# Tuning a minibinder against a PadR-family regulator

The target was the transcription regulator PadR N-terminal domain-containing protein from Pseudomonadota.

Target sequence: MKLSNDPEGKCSGPCHRSGQGRRRSRMLDPGMLRYIVLQHIAQHPRHGYELIKLLEQQSGGIYSPSPGMIYPMLAMLEDLGHVSVILEGNKKLYVITEQGQAFLEQNRAMVVAIEERIATRCSEDAQQIREHLHLLRDAVIQRIQASPLVPEQFQRIKKILEEALTEIQTL

Starting binder: SSRAERLEAIFERLLADPEIYARLAARIGPEEARRRLRRMFDAIAAHVGEKFLYEEARAHGRYEVDRILQ

Co-folded model of the target and the binder:
């Protein structure tokens, strides 16, 4: 998990953080996504929404695939014979097959590498966020220590913080 | 009836679920709640057969509510 930036140090940095306000960023391309999805199904039978939840949780909230990525992936895994479907009422439950287990075992190094990539990227992104929180905290503290806030300044700072909190809570 | 009409009926059924739209709208407002649920529903409907669509969309909607209310 460590020194992801070393050898190539100069490689693009962990992401193409360039203005991609488009969310569902591709932390994992579809080729990598199939391995981690199948791994989650191997641990327990899963519904489609659970895979989105699990990937979001595994990435610390940074990556959340859309239904448009997950459901075609599940259809492909079923076509390959790696998962099968059991019906629970009007809901599909995806279960790994012996072929799917064999595929994971044959590709265990890839699965481990992808899991490590998620953990590393999540740790790096979390660190960047933590650093920005420190900078914000320090700026507020320095301003308060420099002179008392007049009511207008207090309300402006409060509004800024409240808006940021609201935006974060609705992600 | 047409497929579009049947899908719309399923979406309206989803909006009528008291554990999803009303709770989401209370947190983020009714227009944003409807837009989010529409986007989610359309994405699922593109890949999930009509027989399974309501329950799949409902499960996704409940996850969205749980995540926001956390």
């Amino acid at each position: 998990m460590k020194l992801s930036n070393d050898p190539e140090g100069k490689c693009s940095g962990p992401c193409h953080r360039s203005g991609q306000g488009r969310r569902r960023s591709r932390m994992l391309d579809p080729g990598m996504l199939r391995y981690i999805v199948l791994q989650h199904i191997a641990q327990h039978p899963r519904h489609g929404y659970e895979l989105i939840k699990l990937l979001e949780q595994q990435s610390g909230g940074i990556y959340s695939p859309s239904p448009g990525m997950i459901y075609p992936m599940l259809a492909m895994l079923e076509d390959l014979g790696h998962v099968s479907v059991i019906l629970e009422g009007n809901k599909k439950l995806y279960v790994i097959t012996e072929q799917g287990q064999a595929f994971l075992e044959q590709n265990r190094a890839m699965v481990v590498a992808i899991e490590e990539r998620i953990a590393t990227r999540c740790s790096e992104d979390a660190q960047q966020i933590r650093e920005h929180l420190h900078l914000l905290r320090d700026a507020v503290i320095q301003r308060i220590q420099a002179s008392p806030l007049v009511p207008e300044q207090f309300q402006r700072i409060k509004k800024i913080l409240e808006e940021a909190l609201t935006e974060i809570q609705t992600l | 009836s047409s497929r579009a009409e049947r899908l719309e009926a399923i979406f309206e059924r989803l909006l009528a679920d008291p554990e999803i739209y009303a709770r989401l709208a209370a947190r983020i407002g009714p227009e944003e709640a409807r837009r989010r649920l529409r986007r989610m529903f359309d994405a699922i409907a593109a890949h999930v057969g009509e027989k399974f669509l309501y329950e799949e969309a409902r499960a996704h909607g409940r996850y969205e509510v749980d995540r926001i209310l956390q």

Nothing here was measured: every structure and every effect on binding is a computed prediction.

## The binder's third and fourth helices

The first candidate changed A to Y at position 59 and Y to I at position 63, and was expected to be a much weaker binder than the starting design, the initial template. Binder A59 had rested on target Y49, while binder Y63 had lain against target K53 and hydrogen-bonded to target E56. The candidate could not be placed reliably, but tyrosine may have crowded position 59, and isoleucine cannot supply that hydrogen bond.

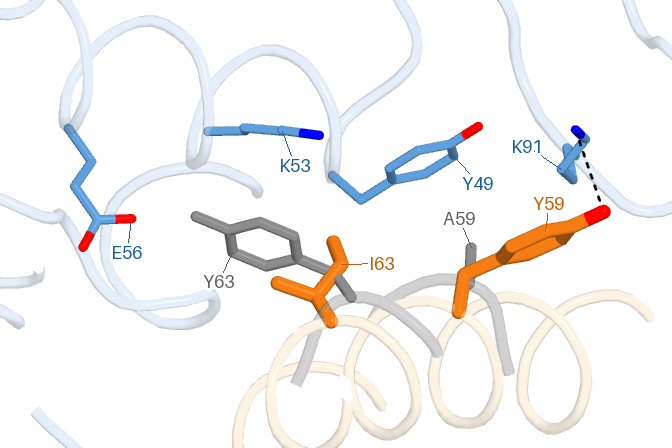
A to Y at position 59 and Y to I at position 63, with old side chains gray, new ones orange, and target Y49, K53, E56 and K91 blue. Each close-up shows one of several predicted models, with close polar atoms joined by dashes; the text counts only contacts that most of the models share.

With A to V at position 43 and H to W at position 47, the modelled interaction got weaker. Binder A43 had touched target P67, and H47 had met target Y71 and P72. No dependable pose emerged; perhaps the third helix lacked room for the added bulk.

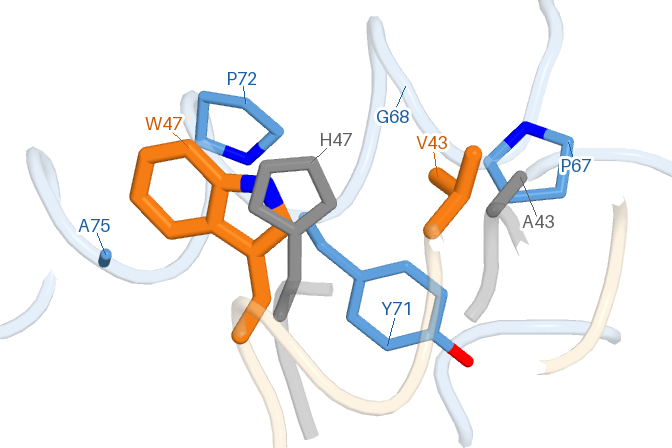
A to V at position 43 and H to W at position 47, near target P67, Y71 and P72.

Changing Y to F at position 21 and M to Q at position 40 was predicted to boost binding. Position 21, in the second helix, made no lasting target contact either way, whereas Q40 newly grazed target P67. Binder H60 also gained contact with P67, and binder I28 with target T170. The fit may have become closer, though neither mutation could be credited alone. This candidate became the template.

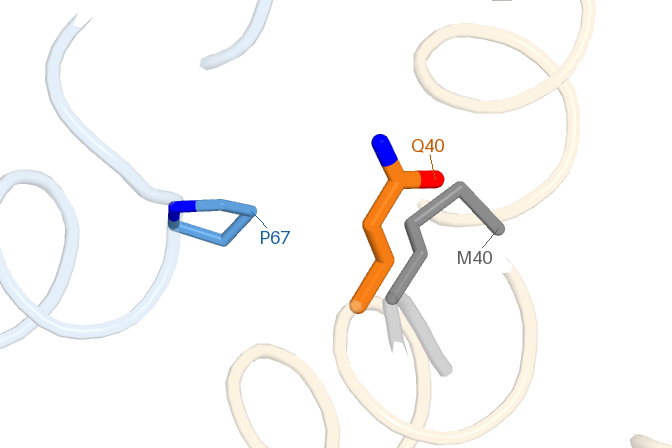
M to Q at position 40, beside target P67.

The predicted effect of Q to W at position 40 and Y to D at position 63 was strongly negative. Tryptophan lost the light touch on target P67. Aspartate formed a salt bridge with target K53 but gave up the hydrogen bond to target E56. Elsewhere, binder E56 gained contacts with target Y49 and Y71, while binder H60 stopped packing against Y71. The new charge pair apparently could not offset the losses.

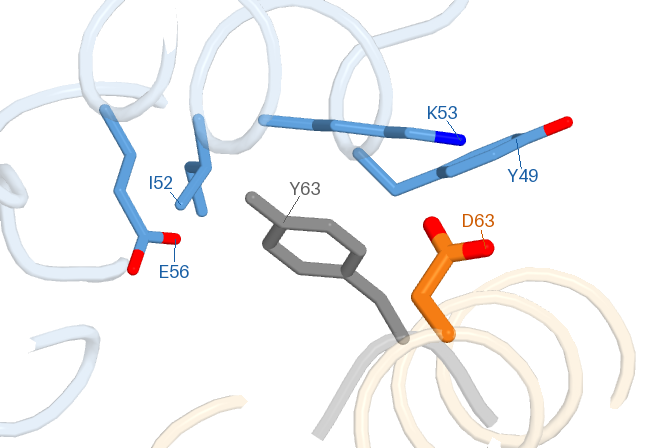
Y to D at position 63, with target Y49, I52, K53 and E56.

## Around the target's N90 loop

Mutating R to E at position 39 and F to T at position 52 was expected to enhance affinity greatly. Position 39 had no stable target contact before or after. Binder F52 had spanned target L87, N90, K91 and K92; threonine kept only N90 and K91. Meanwhile, binder E56 gained contact with target K91 and a hydrogen bond to the backbone of K92. A small polar residue may have let this polar loop settle closer, although the charge reversal at position 39 could also have contributed. Both mutations were carried into the new template.

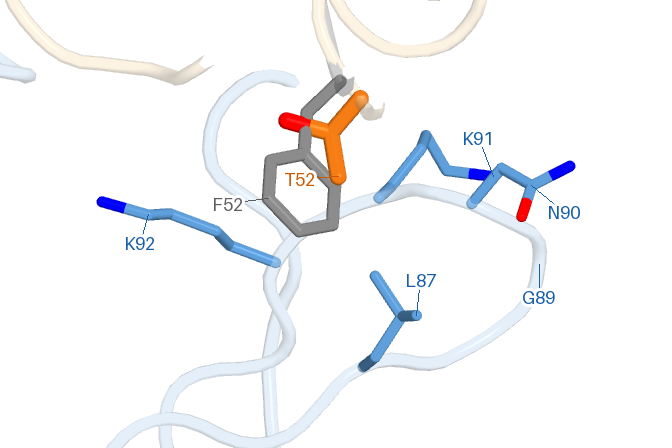
F to T at position 52, with target L87, N90, K91 and K92.

The modelled interaction got much weaker with R to F at position 36 and E to A at position 55. Position 36 held no steady contact in either form. Alanine still touched target N90 and K91, but the binder shifted and its A43 left target P67. Glutamate's negative charge may have suited the nearby lysine, even without a salt bridge.

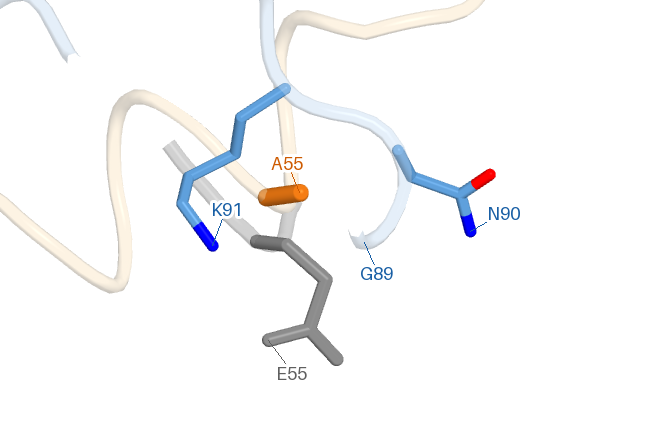
E to A at position 55, beside target G89, N90 and K91.

## The patch around target Y49 and Y71, and its edges

Replacing H with D at position 47 and H with F at position 60 was predicted to diminish binding sharply. Binder H47 had contacted target Y71, P72 and K92. Binder H60 had nestled among target Y49, I52, P67 and Y71, hydrogen-bonding to the last. The new pose was uncertain, but aspartate offers no ring for packing, and phenylalanine has no polar atom for that bond.

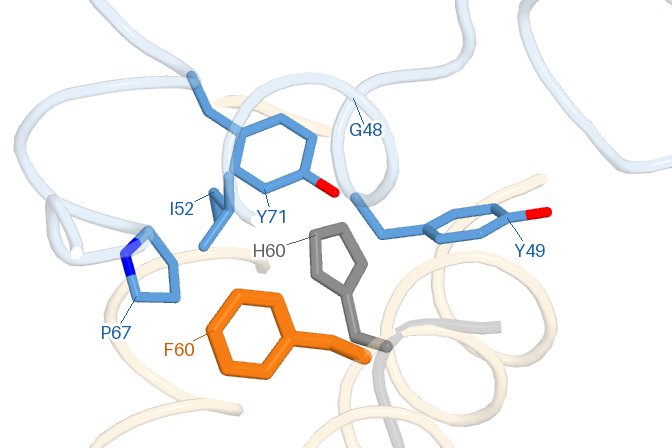
H to F at position 60, among target Y49, I52, P67 and Y71.

The candidate with T to H at position 52 and R to W at position 67 was expected to be a far weaker binder. Binder T52 had touched target N90 and K91, and R67 had formed a salt bridge with target E56. Without a trustworthy pose, the lost positive charge and renewed bulk beside the loop were only plausible causes.

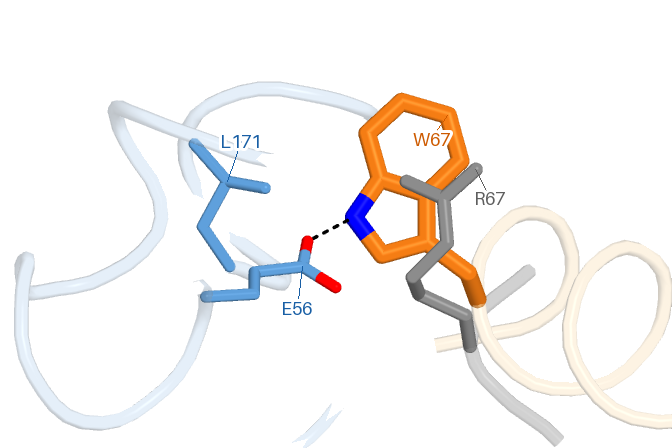
R to W at position 67, with target E56 and L171.

Together, A to V at position 59 and I to F at position 68 were expected to reduce affinity. Valine kept alanine's contacts with target Y49 and K91, and phenylalanine reached target Q169 and T170 where isoleucine had no regular partner. The contacts did not explain the decline, though branched valine may have fitted the helix less comfortably.

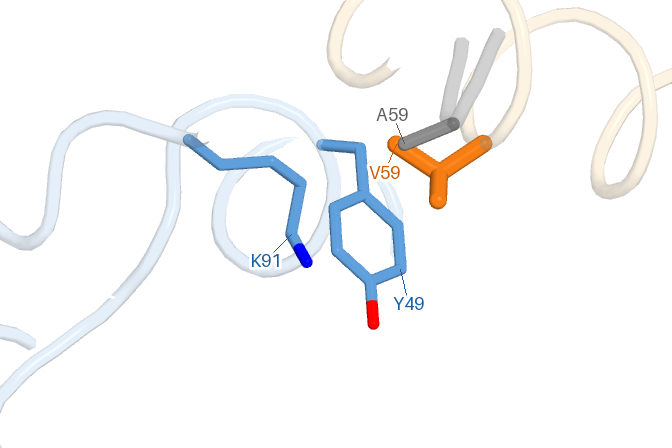
A to V at position 59, beside target Y49 and K91.

For I to M at position 28 and H to F at position 60, the predicted effect was strongly negative. Position 28 lacked a persistent target contact in both template and candidate. Phenylalanine retained histidine's packing partners and added target G48, but lost the hydrogen bond to target Y71. This suggested that filling the site was not enough without the polar link.

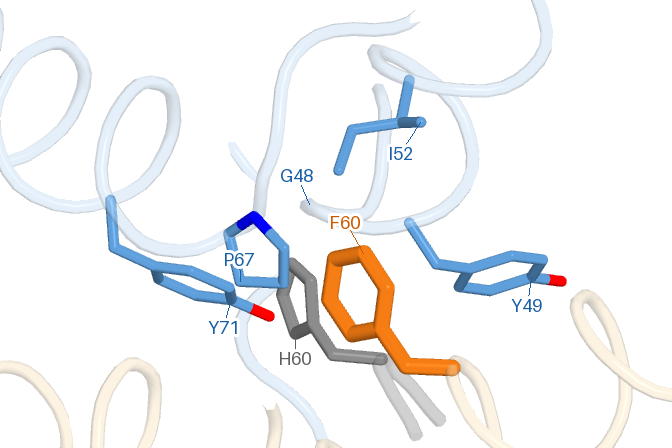
H to F at position 60, with target G48, Y49, I52, P67 and Y71.

With I to R at position 28 and A to G at position 59, the modelled interaction weakened. Position 28 again had no steady partner. Glycine only brushed target Y49 and lost K91, while binder A43 and R67 stopped packing against target P67 and E56, respectively. Alanine's methyl group probably offered both a snug contact and a helical stability that flexible glycine could not.

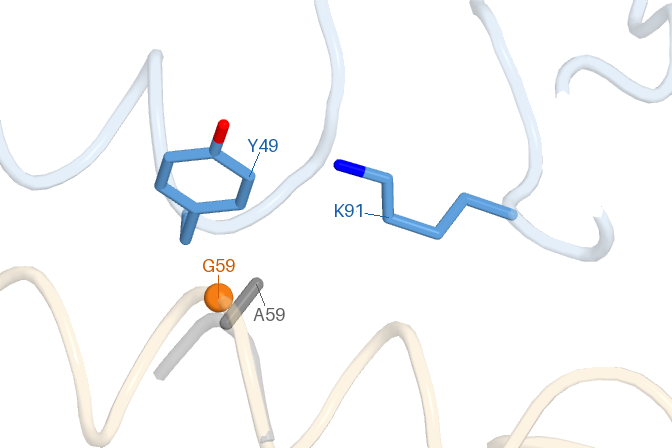
A to G at position 59, beside target Y49 and K91.

Changing R to Q at position 27 and Q to F at position 40 was predicted to diminish binding greatly. Neither residue at position 27 engaged the target consistently, and phenylalanine lay against target P67 as glutamine had. The contacts left this result unexplained, although both aromatic replacements for Q40 had now appeared in candidates that fared poorly.

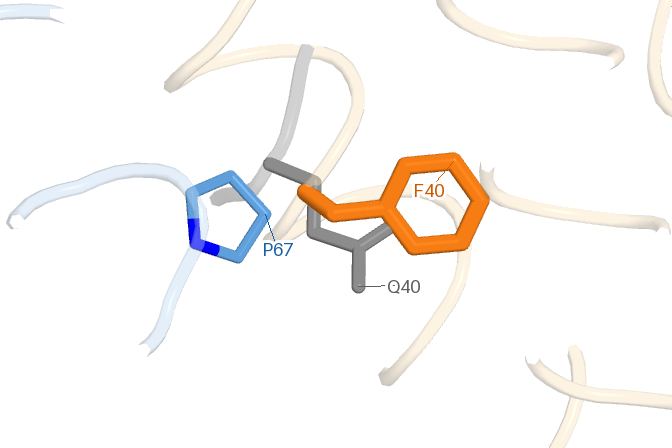
Q to F at position 40, against target P67.

## From the target's N90 loop across to its E56

A much weaker binder was expected from R to D at position 36 and E to L at position 55. Binder R36 had made no lasting target contact, while E55 had touched target N90 and K91. No reliable pose was found. Like alanine earlier, leucine removed a negative charge near the lysine, but both candidates also replaced R36, so the cause stayed ambiguous.

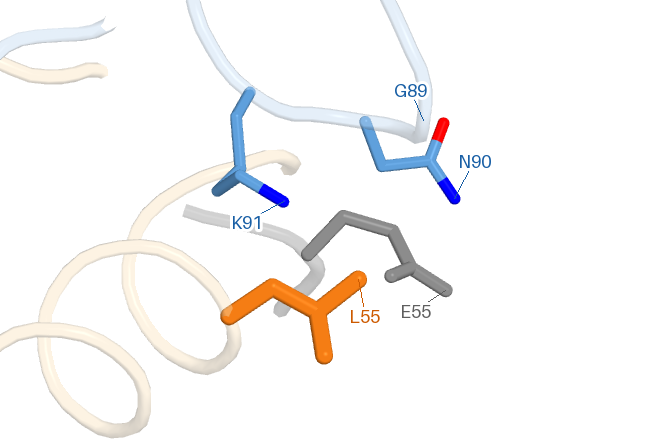
E to L at position 55, near target G89, N90 and K91.

The mutations I to W at position 44 and H to V at position 60 were expected to reduce affinity substantially. Binder I44 had sat against target P67 and Y71, partners it shared with H60. The candidate's placement was doubtful; tryptophan may have overfilled the space, and valine's side chain could not hydrogen-bond to Y71.

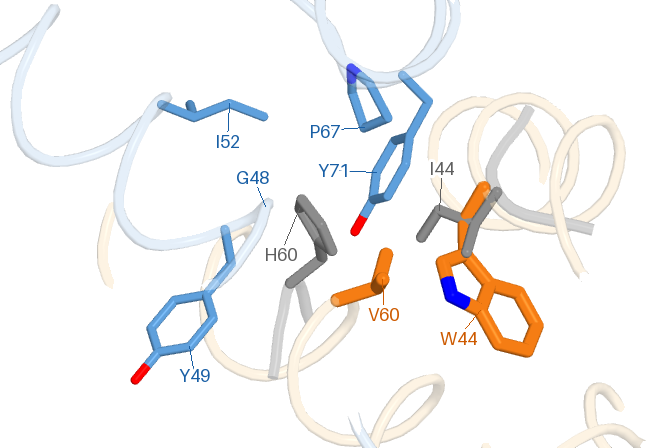
I to W at position 44 and H to V at position 60, laid onto the template's pose near target Y49, I52, P67 and Y71.

Pairing I to V at position 44 with H to M at position 60 made the modelled interaction far weaker. The shorter valine kept target Y71 but lost P67. Methionine preserved histidine's packing partners without the hydrogen bond to Y71. Every replacement for H60 lacked that bonding ability, which pointed to its importance, although none was tested alone.

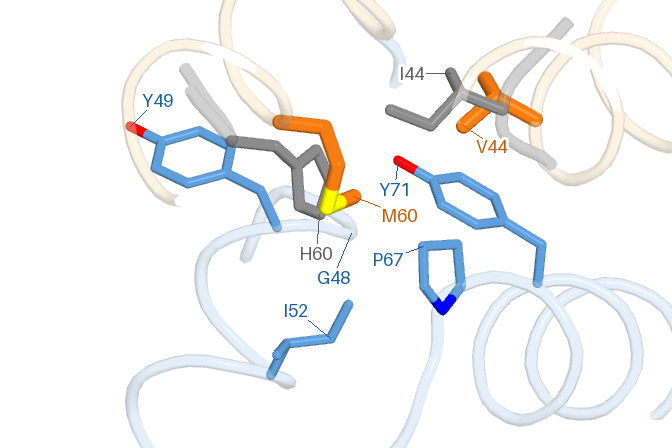
I to V at position 44 and H to M at position 60, among target Y49, I52, P67 and Y71.

The predicted effect of R to N at position 27 and E to W at position 56 was heavily negative. Binder R27 had no regular target partner, but binder E56 had touched target K91 and hydrogen-bonded to Y71 and the K92 backbone. The new arrangement could not be resolved with confidence; bulky tryptophan probably could not reproduce this polar bridge.

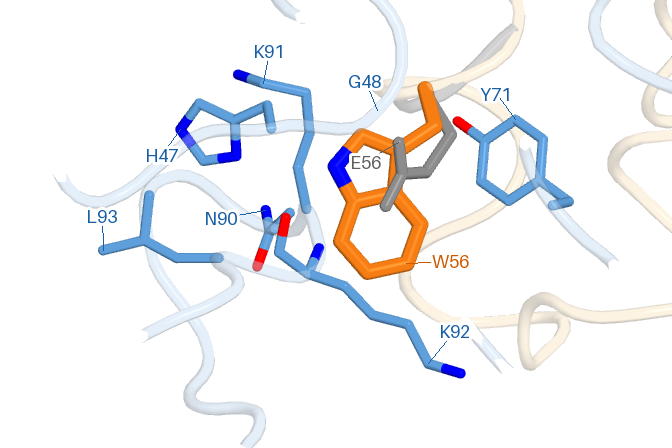
E to W at position 56, laid onto the template's pose near target Y71, K91 and K92.

Mutating R to M at position 36 and Y to R at position 63 was predicted to diminish binding severely. Position 36 remained without a stable contact. Arginine kept target K53, added I52, and replaced tyrosine's hydrogen bond to target E56 with a salt bridge. Binder R67, however, lost its packing against that glutamate, so the two arginines may have competed for one partner.

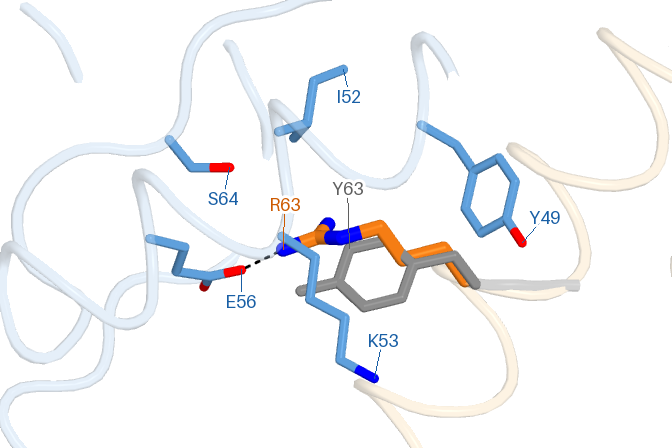
Y to R at position 63, with target I52, K53 and E56.

## The interface as a whole

The best design carried Y to F at position 21, R to E at position 39, M to Q at position 40 and F to T at position 52. Its interface was modelled with confidence, and it was expected to be a much stronger binder than the start.

Final binder: SSRAERLEAIFERLLADPEIFARLAARIGPEEARRRLREQFDAIAAHVGEKTLYEEARAHGRYEVDRILQ

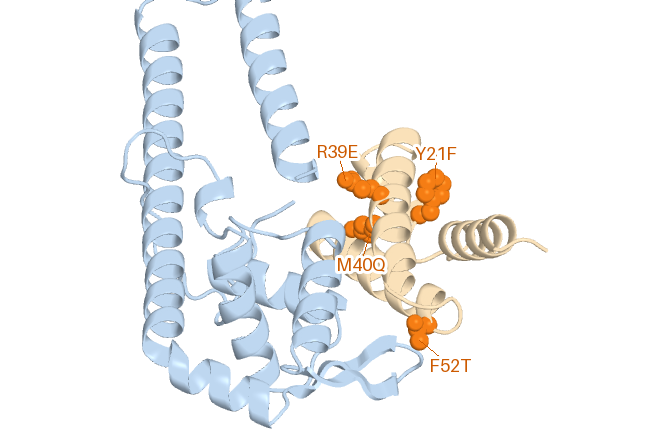
The final complex, with the target pale blue, the binder pale orange and side chains that differ from the start as orange spheres.

The predictions favored a binder built around target Y71, with hydrogen bonds from binder H60 and E56, the latter also reaching the target's K92 backbone. Around these, binder Q40, A43, I44, H47 and V48 covered target P67, Y71 and P72. Beside the target's N90 loop, the preferred combination was a small polar residue at position 52 and glutamate at 55. Alanine at 59 suited target Y49, while tyrosine at 63 and arginine at 67 suited target E56.

The predictions disfavored hydrophobic replacements for the binder's hydrogen-bonding residues, large aromatics at positions 40, 44 and 47, either enlarging or shrinking A59, and either charge at position 63, even with a new salt bridge. Candidates replacing binder R27 or R36 also fared badly, although neither residue held a steady target contact. Because mutations always came in pairs, each of these single-position preferences remained an inference.